Designing a minibinder against a GyrI-like domain protein from Comamonadaceae

The target is the GyrI-like small molecule binding domain-containing protein from Comamonadaceae; the chain shown may be one domain of it.

Target sequence: MGRPPAKSVPMACLTIGHYDYLMPAAKAIKVAELMQDAFNCTRSFGDHDYVYEVQPEQPRVSFSLVRPNQVRMPDAEPTRQPAKPRLLK

Starting binder, a minibinder of 83 residues: SAEKILKLLLKLQDEGGTVEAYFEKGNIYILHLEEEDNGLYRFKIFENGKKIGEIELDEEEAKELFENGRLPEEQFEKYVEKA

Co-folded model of the target and the binder:
Amino acid sequence: MGRPPAKSVPMACLTIGHYDYLMPAAKAIKVAELMQDAFNCTRSFGDHDYVYEVQPEQPRVSFSLVRPNQVRMPDAEPTRQPAKPRLLK
Amino acid sequence: SAEKILKLLLKLQDEGGTVEAYFEKGNIYILHLEEEDNGLYRFKIFENGKKIGEIELDEEEAKELFENGRLPEEQFEKYVEKA
Repeated sequence: MGRPPAKSVPMACLTIGHYDYLMPAAKAIKVAELMQDAFNCTRSFGDHDYVYEVQPEQPRVSFSLVRPNQVRMPDAEPTRQPAKPRLLK
Repeated sequence: SAEKILKLLLKLQDEGGTVEAYFEKGNIYILHLEEEDNGLYRFKIFENGKKIGEIELDEEEAKELFENGRLPEEQFEKYVEKA
């Protein structure tokens, strides 16, 4: 099944930390909202088990809307960076 | 609500330009860049769906925004936390 046309399913790129995830925009908003309940933490091995040290900064969560012409499917073999925000003029 | 936010995002995208959003301190911020002119980037800023202003960023500040997906800290403090 191919990708639906853009007008039927708006898409967004959700960024959590250093990773980008392409998904429907409605779902990106909901995931971003759920992440507001999360804590950044660092896992290390303590005396006999893992220790999860909560970090002071909140998880960084953002997203941008994506137009269909900005998406390249894996059979195209591009090595370019994902589309940057377009500047008008 | 998520539906209200989504409708705003799509409306802004249909107007053209770039739409970025992020959460900070329990609020969702939406940034809409409609045009760039001679290295100056003008953004409309929305907080929880309400327009709270417009800012101009120079090219360096705009690059930081695009790379990080959020207002540079100085601009956020000045424009959002100034209340």

Every structure and every verdict on binding below was computed, the verdicts coming from a model's own score for the interface; nothing was measured.

Trial 1. The mutation was Ala21 to Leu, in the binder's first strand. Ala21 paired backbone to backbone with the target's Phe63 and rested its small side chain against the same residue. The change was predicted to impair binding severely, and the working design stayed as it was. The model did not settle on a trustworthy pose for Leu21, so its contacts cannot be read. A likely reason is size: leucine is much bulkier than alanine where the two strands run close.

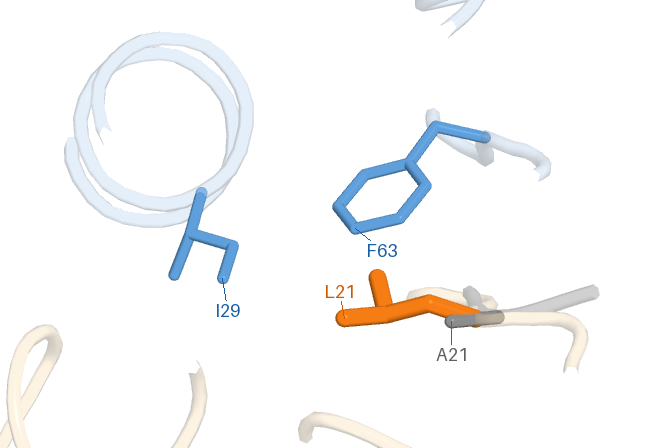
Close-up of Ala21 to Leu, with the old side chain in gray, the new one in orange, and the target's Ile29 and Phe63 in blue. Throughout, dashed lines are the polar contacts of just the one model drawn; the text goes by what most predictions agree on, which may be fewer bonds.

Trial 2. The mutation was Glu34 to Tyr, in the binder's second strand. Glu34 had no lasting contact with the target. The mutation was predicted to improve binding, and Tyr34 was carried forward into the working design. Yet Tyr34 made no lasting contact either, and the binder's Ile28 lost its contact with the target's Phe63. The contacts therefore do not explain the gain. Removing a negative charge or adding an aromatic ring may have helped the binder itself, but that is a guess.

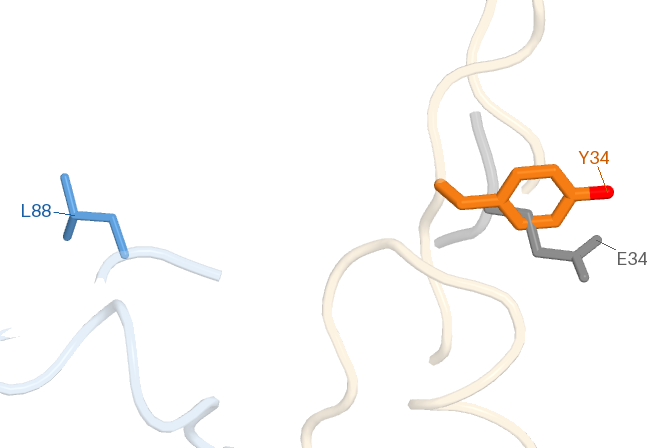
Close-up of Glu34 to Tyr, with the target's Leu88 drawn.

Trial 3. Two mutations were made together: Val19 to Ile in the first strand and Arg70 to Glu in a loop. Val19 paired by backbone with the target's Leu65 and touched its side chain. Arg70 lay against the target's Arg60, two positive charges close together. Predicted affinity decreased sharply, and neither mutation was kept. No reliable pose emerged, so the new contacts are unknown. Glu70 would have replaced a like charge with an opposite one, yet any benefit did not show in the pair, and the trial cannot say which mutation did the harm.

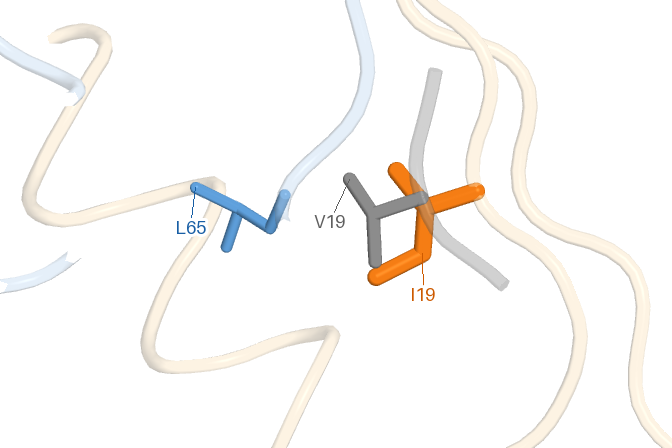
Close-up of Val19 to Ile, with the target's Leu65 drawn.

Trial 4. Leu10 to Met and Gln13 to Trp were combined, both on the first helix. Leu10 touched the target's Pro10. Gln13 lay against the target's Leu65 and Arg67, and its backbone hydrogen-bonded to Arg67. Predicted affinity was essentially unchanged, so the working design was retained. Met10 still met Pro10, while Trp13 kept its earlier contacts and reached Pro10 as well. The binder's Phe23 also gained a backbone pairing with the target's Val61. The added aromatic surface brought no clear predicted benefit in this combination.

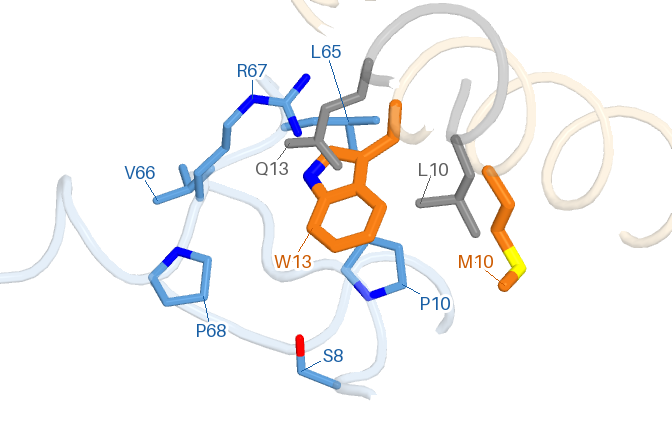
Close-up of Gln13 to Trp and Leu10 to Met, with the target's Ser8, Pro10, Leu65, Val66, Arg67 and Pro68 drawn.

Trial 5. The mutations were Phe23 to Val, in the first strand, and Arg70 to His, in the loop. Phe23 covered the target's Ala32, Glu33 and Gln36, all on a helix; Arg70 sat by the target's Arg60. Together they were predicted to weaken binding. The working design did not change. Val23 touched Ala32, Gln36 and Val61 and paired by backbone with Val61, but Glu33 was no longer covered, and His70 held no lasting contact. Backbone bonds from the binder's Gln13 and Gly17 to Arg67, and from Val19 to Leu65, disappeared, while Ala2 and Ile5 moved onto the target's helix. Valine's smaller side chain may fill this site less well, though the pair leaves that open.

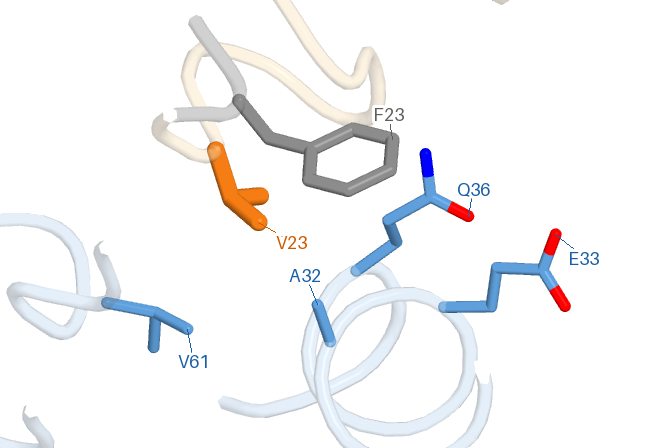
Close-up of Phe23 to Val, with the target's Ala32, Glu33, Gln36 and Val61 drawn.

Trial 6. Gly16 to Ala was tested in the loop between the first helix and first strand. Gly16 came only marginally near the target's Arg67. The modelled interface deteriorated badly, and glycine was kept. Ala16 had no lasting contact, even though the binder's Phe23 gained a backbone pairing with Val61 and Ile28 met Phe63. Contacts alone do not account for so large a loss; glycine's unusual flexibility may matter to this turn.

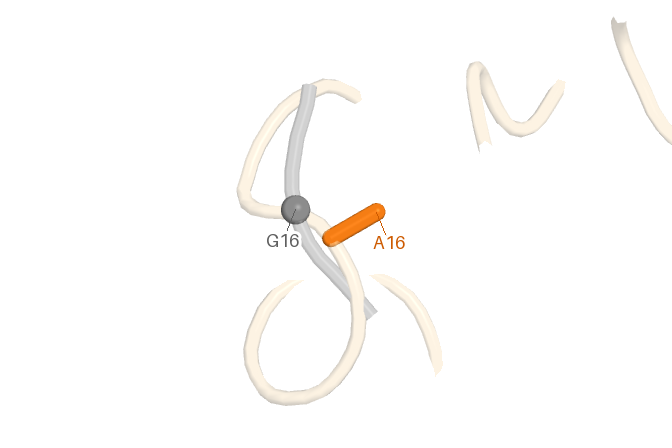
Close-up of Gly16 to Ala, the old binder laid onto the new pose, with no target residue close enough to be drawn.

Trial 7. Ala21 to Leu was tested again, this time with Tyr34 present. Ala21 still paired with the target's Phe63 and touched its side chain. Again the design was predicted to bind far more weakly, and Ala21 remained. Here the pose could be read: Leu21 kept both the backbone pairing and the contact with Phe63. What was lost does not appear in the contact pattern, but the extra bulk is still the simplest suspect.

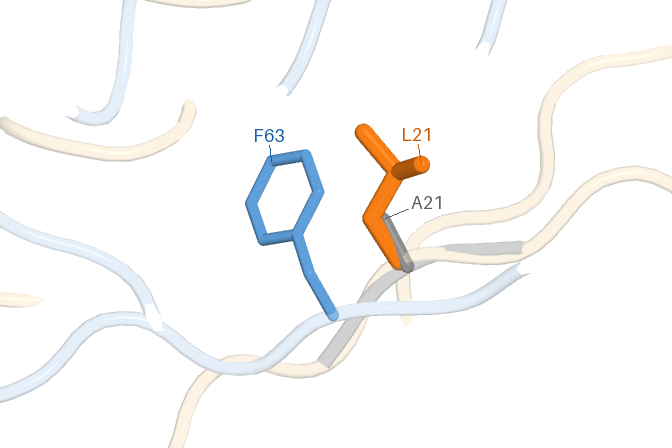
Close-up of Ala21 to Leu in the design carrying Tyr34, with the target's Phe63 drawn.

Trial 8. Arg70 to His was made alone. Arg70 lay against the target's Arg60 despite their like charges. The prediction barely moved, and the working design kept Arg70. His70 had no lasting contact with the target. Losing a contact between two positive residues may cost little because the contact was poorly matched to begin with. The result also makes Phe23 to Val the likelier source of the predicted loss in trial 5.

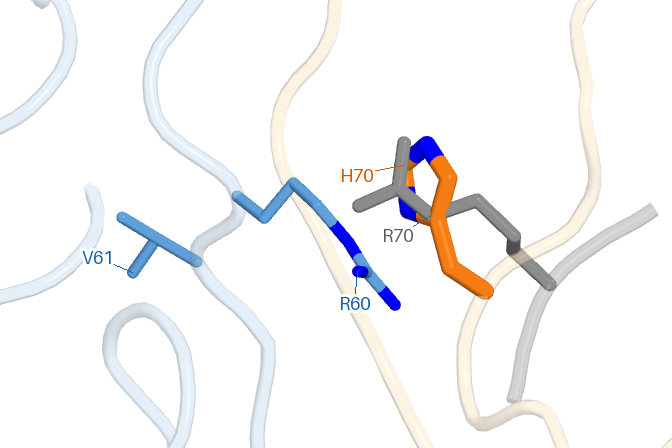
Close-up of Arg70 to His, with the target's Arg60 and Val61 drawn.

Trial 9. Leu6 and Leu9, one helical turn apart on the first helix, were both changed to Tyr. Leu6 nestled against the target's Ala25, Ala26 and Ile29; Leu9 met Ile29, Phe63 and Leu65. A large loss in affinity was predicted, and both leucines stayed. The model gave no dependable pose for the new side chains. Two larger rings bearing polar hydroxyls may suit this non-polar patch poorly, but the share of each mutation is unknown.

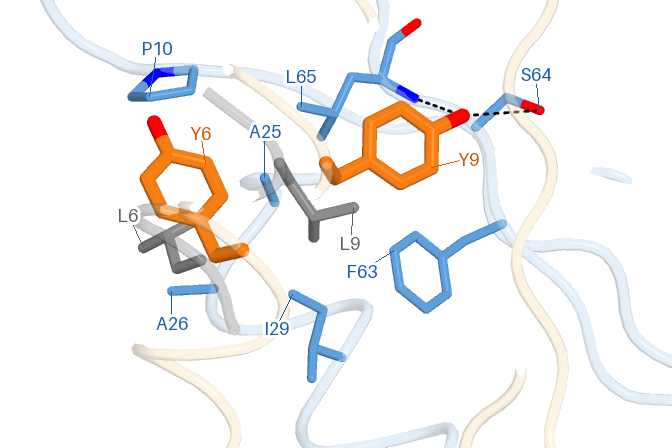
Close-up of Leu9 to Tyr and Leu6 to Tyr, with the target's Pro10, Ala25, Ala26, Ile29, Phe63, Ser64 and Leu65 drawn.

Trial 10. Phe23 to Met was made alone in the first strand, where Phe23 covered the target's Ala32, Glu33 and Gln36. Binding was predicted to weaken, and Phe23 was retained. Met23 touched Met35, Gln36 and Val61 instead and paired by backbone with Val61. As in trial 5, the backbone bonds of Gln13, Gly17 and Val19 were lost while Ala2 and Ile5 gained contacts on the helix. The flat aromatic ring seems to suit this site better than a flexible chain.

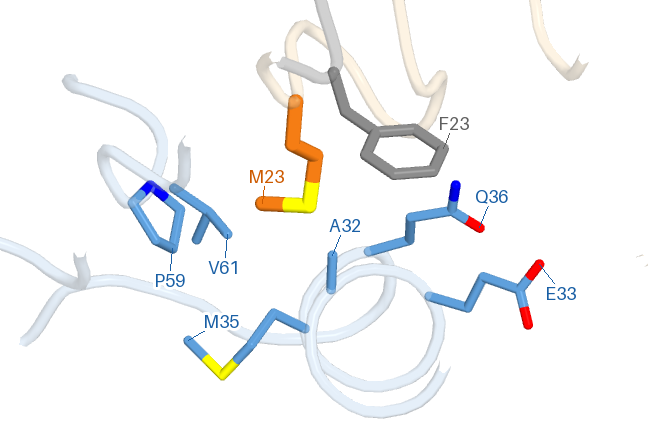
Close-up of Phe23 to Met, with the target's Ala32, Glu33, Met35, Gln36, Pro59 and Val61 drawn.

Trial 11. Leu9 to Gln on the first helix was joined to Glu20 to Asp in the first strand. Leu9 touched the target's Ile29, Phe63 and Leu65, and Glu20 lay against Ser64. The pair produced a predicted loss, and neither mutation was adopted. Gln9 kept Phe63 and Leu65 but not Ile29, Asp20 hydrogen-bonded to Ser64, and the binder's Ile28 gained Phe63. A polar amide among non-polar neighbors is a plausible cause, although Asp20 cannot be cleared.

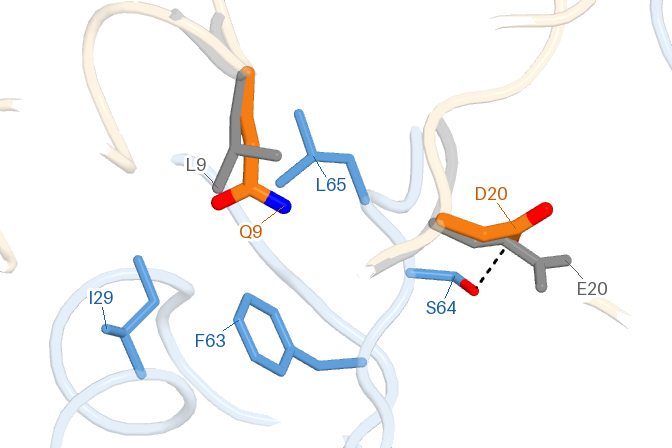
Close-up of Leu9 to Gln and Glu20 to Asp, with the target's Ile29, Phe63, Ser64 and Leu65 drawn.

Trial 12. Val19 to Ile and Glu20 to Arg were made side by side in the first strand. Val19 paired by backbone with the target's Leu65 and touched it, while Glu20 lay against Ser64. The combination was predicted to bind much more weakly, so the working design kept both original residues. Ile19 lost Leu65 and only grazed Ser64; Arg20 only grazed Phe63. Gly17 lost its backbone bond to Arg67, though Ala2 and Ile5 gained helix contacts. The larger side chains may have disturbed the strand pairing, but the two effects are not separable.

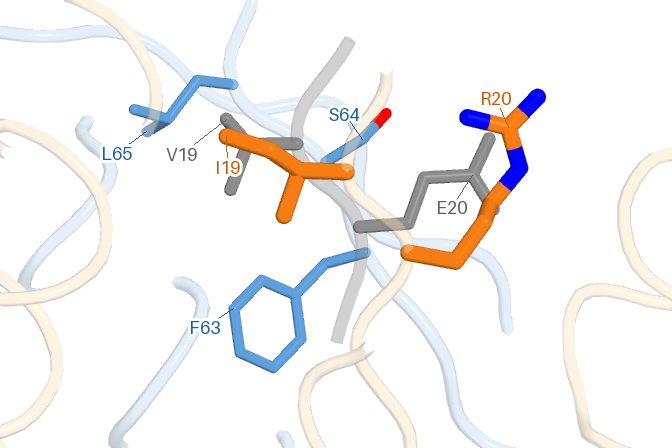
Close-up of Val19 to Ile and Glu20 to Arg, with the target's Phe63, Ser64 and Leu65 drawn.

Trial 13. The mutation was Leu9 to Met on the first helix, where Leu9 touched the target's Ile29, Phe63 and Leu65. Predicted affinity increased, and Met9 joined Tyr34 in the working design. Met9 touched Phe63 and Leu65 but no longer Ile29, so the number of neighbors does not explain the gain. Gln9 had met the same two residues in trial 11; methionine is similarly long but non-polar, which may suit them better.

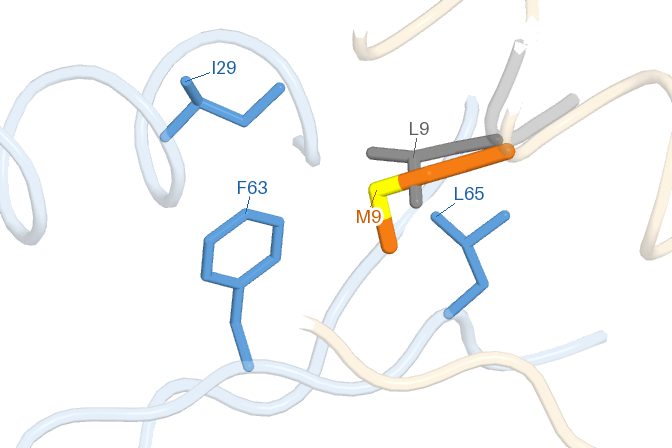
Close-up of Leu9 to Met, with the target's Ile29, Phe63 and Leu65 drawn.

Trial 14. Phe23 to Val returned, paired with Asn68 to Ser on the second helix. Phe23 covered the target's Ala32, Glu33 and Gln36; Asn68 hydrogen-bonded through its backbone to Arg60. The modelled interface was much worse, and both original residues were kept. Val23 held Ala32 and Gln36 and paired by backbone with Val61, but again lost Glu33. Ser68 was only marginally near Arg60, and Glu20 lost a hydrogen bond to Ser62. Reduced side-chain coverage at position 23 may contribute, with an unknown share from Ser68.

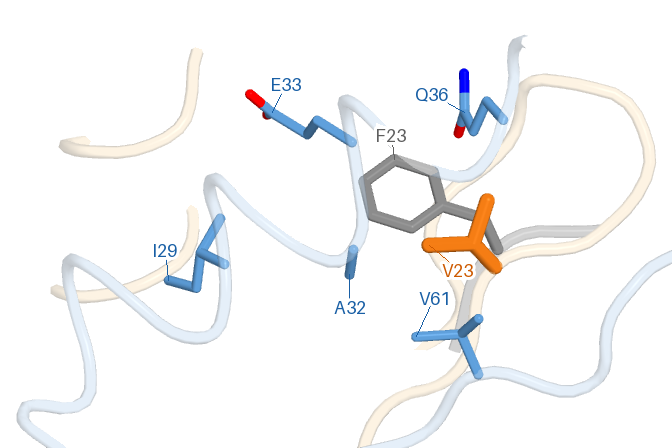
Close-up of Phe23 to Val, with the target's Ile29, Ala32, Glu33, Gln36 and Val61 drawn.

Trial 15. Leu10 to Val was made on the first helix. In the working design Leu10 touched the target's Pro10 and Leu65. No meaningful change in affinity was predicted, and Leu10 stayed. The shorter Val10 kept Pro10 but gave up Leu65. That contact appears to carry little weight, since a smaller non-polar residue did about as well.

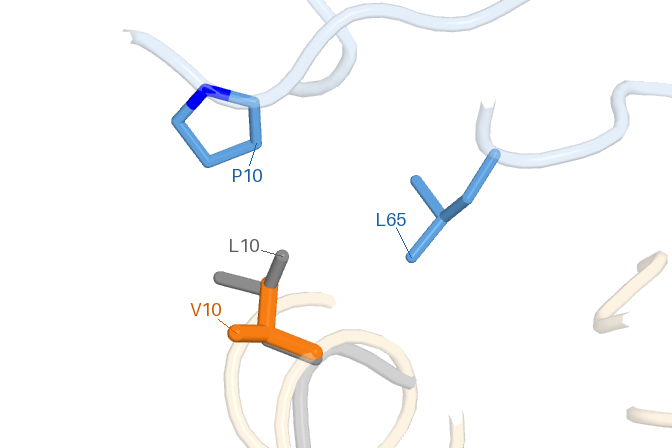
Close-up of Leu10 to Val, with the target's Pro10 and Leu65 drawn.

Trial 16. Gly17 to Pro was placed in the loop just before the first strand. Gly17 hydrogen-bonded through its backbone to the target's Arg67. The design was predicted to bind more weakly, so Gly17 remained. Pro17 kept that bond, but Val19 lost its pairing with Leu65 and Glu20 lost its contacts with Ser62 and Ser64. New contacts from Ala2, Phe23 and Ile28 did not make up for this in the prediction. Proline's rigid ring may have disturbed the start of the strand.

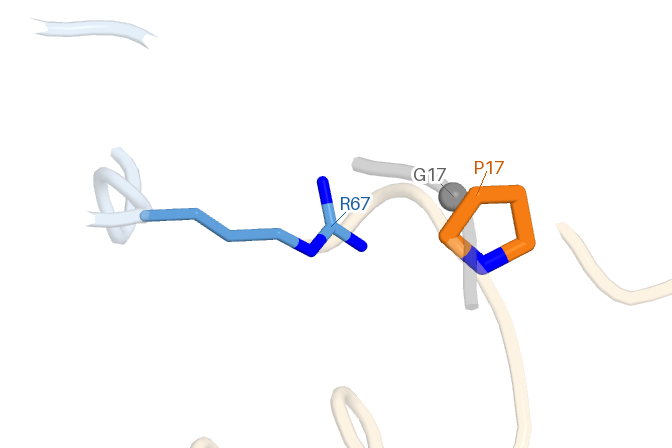
Close-up of Gly17 to Pro, with the target's Arg67 drawn.

Trial 17. Ala2 to Asp and Gln13 to Phe were combined, near opposite ends of the first helix. Ala2 was only loosely near the target's Ile29. Gln13 touched Leu65 and Arg67 and hydrogen-bonded to Arg67 through its backbone. The pair was predicted to improve binding, and both mutations entered the working design beside Met9 and Tyr34. Phe13 kept the earlier contacts and added Val66. Asp2 met Ile29 but sat near the like-charged Glu33. The added non-polar ring is the easier gain to rationalize, but the mutations were never separated.

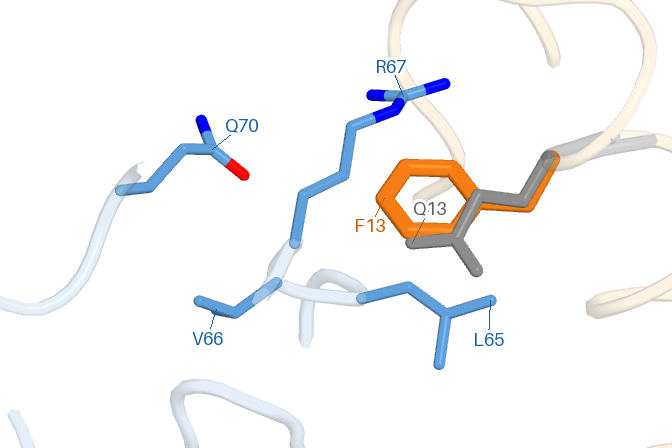
Close-up of Gln13 to Phe, with the target's Leu65, Val66, Arg67 and Gln70 drawn.

Trial 18. Thr18 to Ser, in the first strand, accompanied Arg70 to His, in the loop. Thr18 had no lasting contact with the target, and Arg70 was near the like-charged Arg60. The predicted affinity was about level, and the working design was left alone. Ser18 also made no lasting contact, and His70 only skimmed Arg60. Neither site appears to contribute much here, consistent with the result for His70 alone.

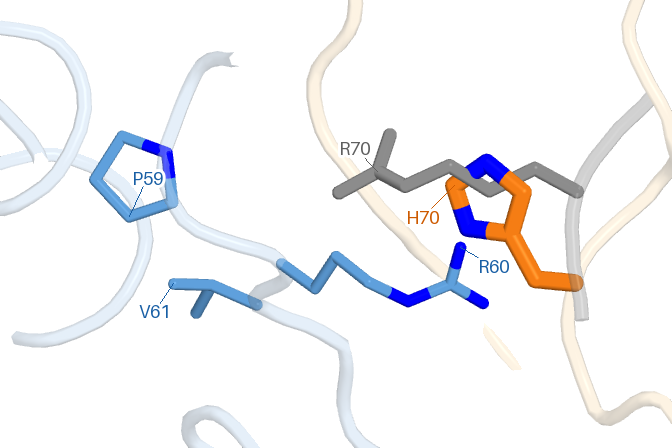
Close-up of Arg70 to His, with the target's Pro59, Arg60 and Val61 drawn.

Trial 19. Asp2 to Leu on the first helix was joined to Phe23 to Thr in the first strand. Asp2 touched the target's Ile29 near Glu33, while Phe23 covered Ala32, Glu33 and Gln36. A large predicted loss followed, and neither mutation was carried forward. The model offered no pose firm enough to show the new contacts. Threonine is smaller and more polar than phenylalanine, a plausible reason for the loss, but the contribution of Leu2 is unresolved.

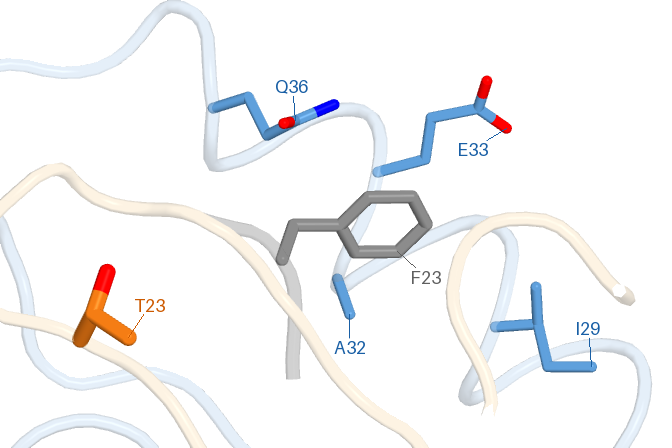
Close-up of Phe23 to Thr, the variant laid onto the earlier design's pose, with the target's Ile29, Ala32, Glu33 and Gln36 drawn.

The overall best was the design from trial 17, carrying Asp2, Met9, Phe13 and Tyr34. It was predicted to bind far better than the starting design, with a confidently modelled interface.

Best binder sequence: SDEKILKLMLKLFDEGGTVEAYFEKGNIYILHLYEEDNGLYRFKIFENGKKIGEIELDEEEAKELFENGRLPEEQFEKYVEKA

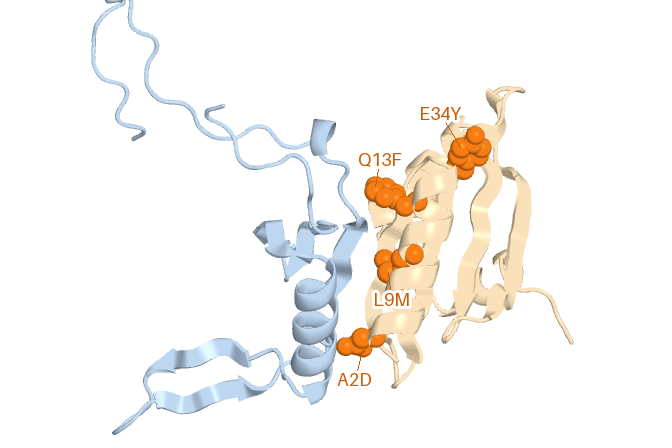
The whole complex, with the target in pale blue, the binder in pale orange, and the side chains that differ from the start as orange spheres.

What this target wants from a binder, as far as the predictions show, is a strand that pairs closely with its Phe63 and Leu65, beside a helix with a non-polar face. In the strand, the predictions favor a small residue at 21: leucine was much worse both times. They favor Phe at 23, where Met alone was worse and Val and Thr also lost in combinations. Val19 is best kept, though isoleucine was tested only alongside other mutations. So is Glu20, with the same doubt.

On the helix, position 9 favors a flexible non-polar side chain, Met above Leu; Gln and Tyr did worse, each with a partner. Leu6 also fits its non-polar pocket, but was tested only with position 9. Position 10 tolerates Leu, Val and probably Met. Phe at 13 is promising, though it arrived with Asp2, and Trp13 with Met10 gave no clear change.

The predictions also favor keeping Gly16 and Gly17, where even small changes to the backbone's freedom may be costly. Position 70 accepts His in place of Arg. Tyr34 helped without touching the target, a reminder that contacts do not tell the whole story. Above all, avoid bulk at 21, loss of the aromatic ring at 23 and polar groups in the helix's non-polar face.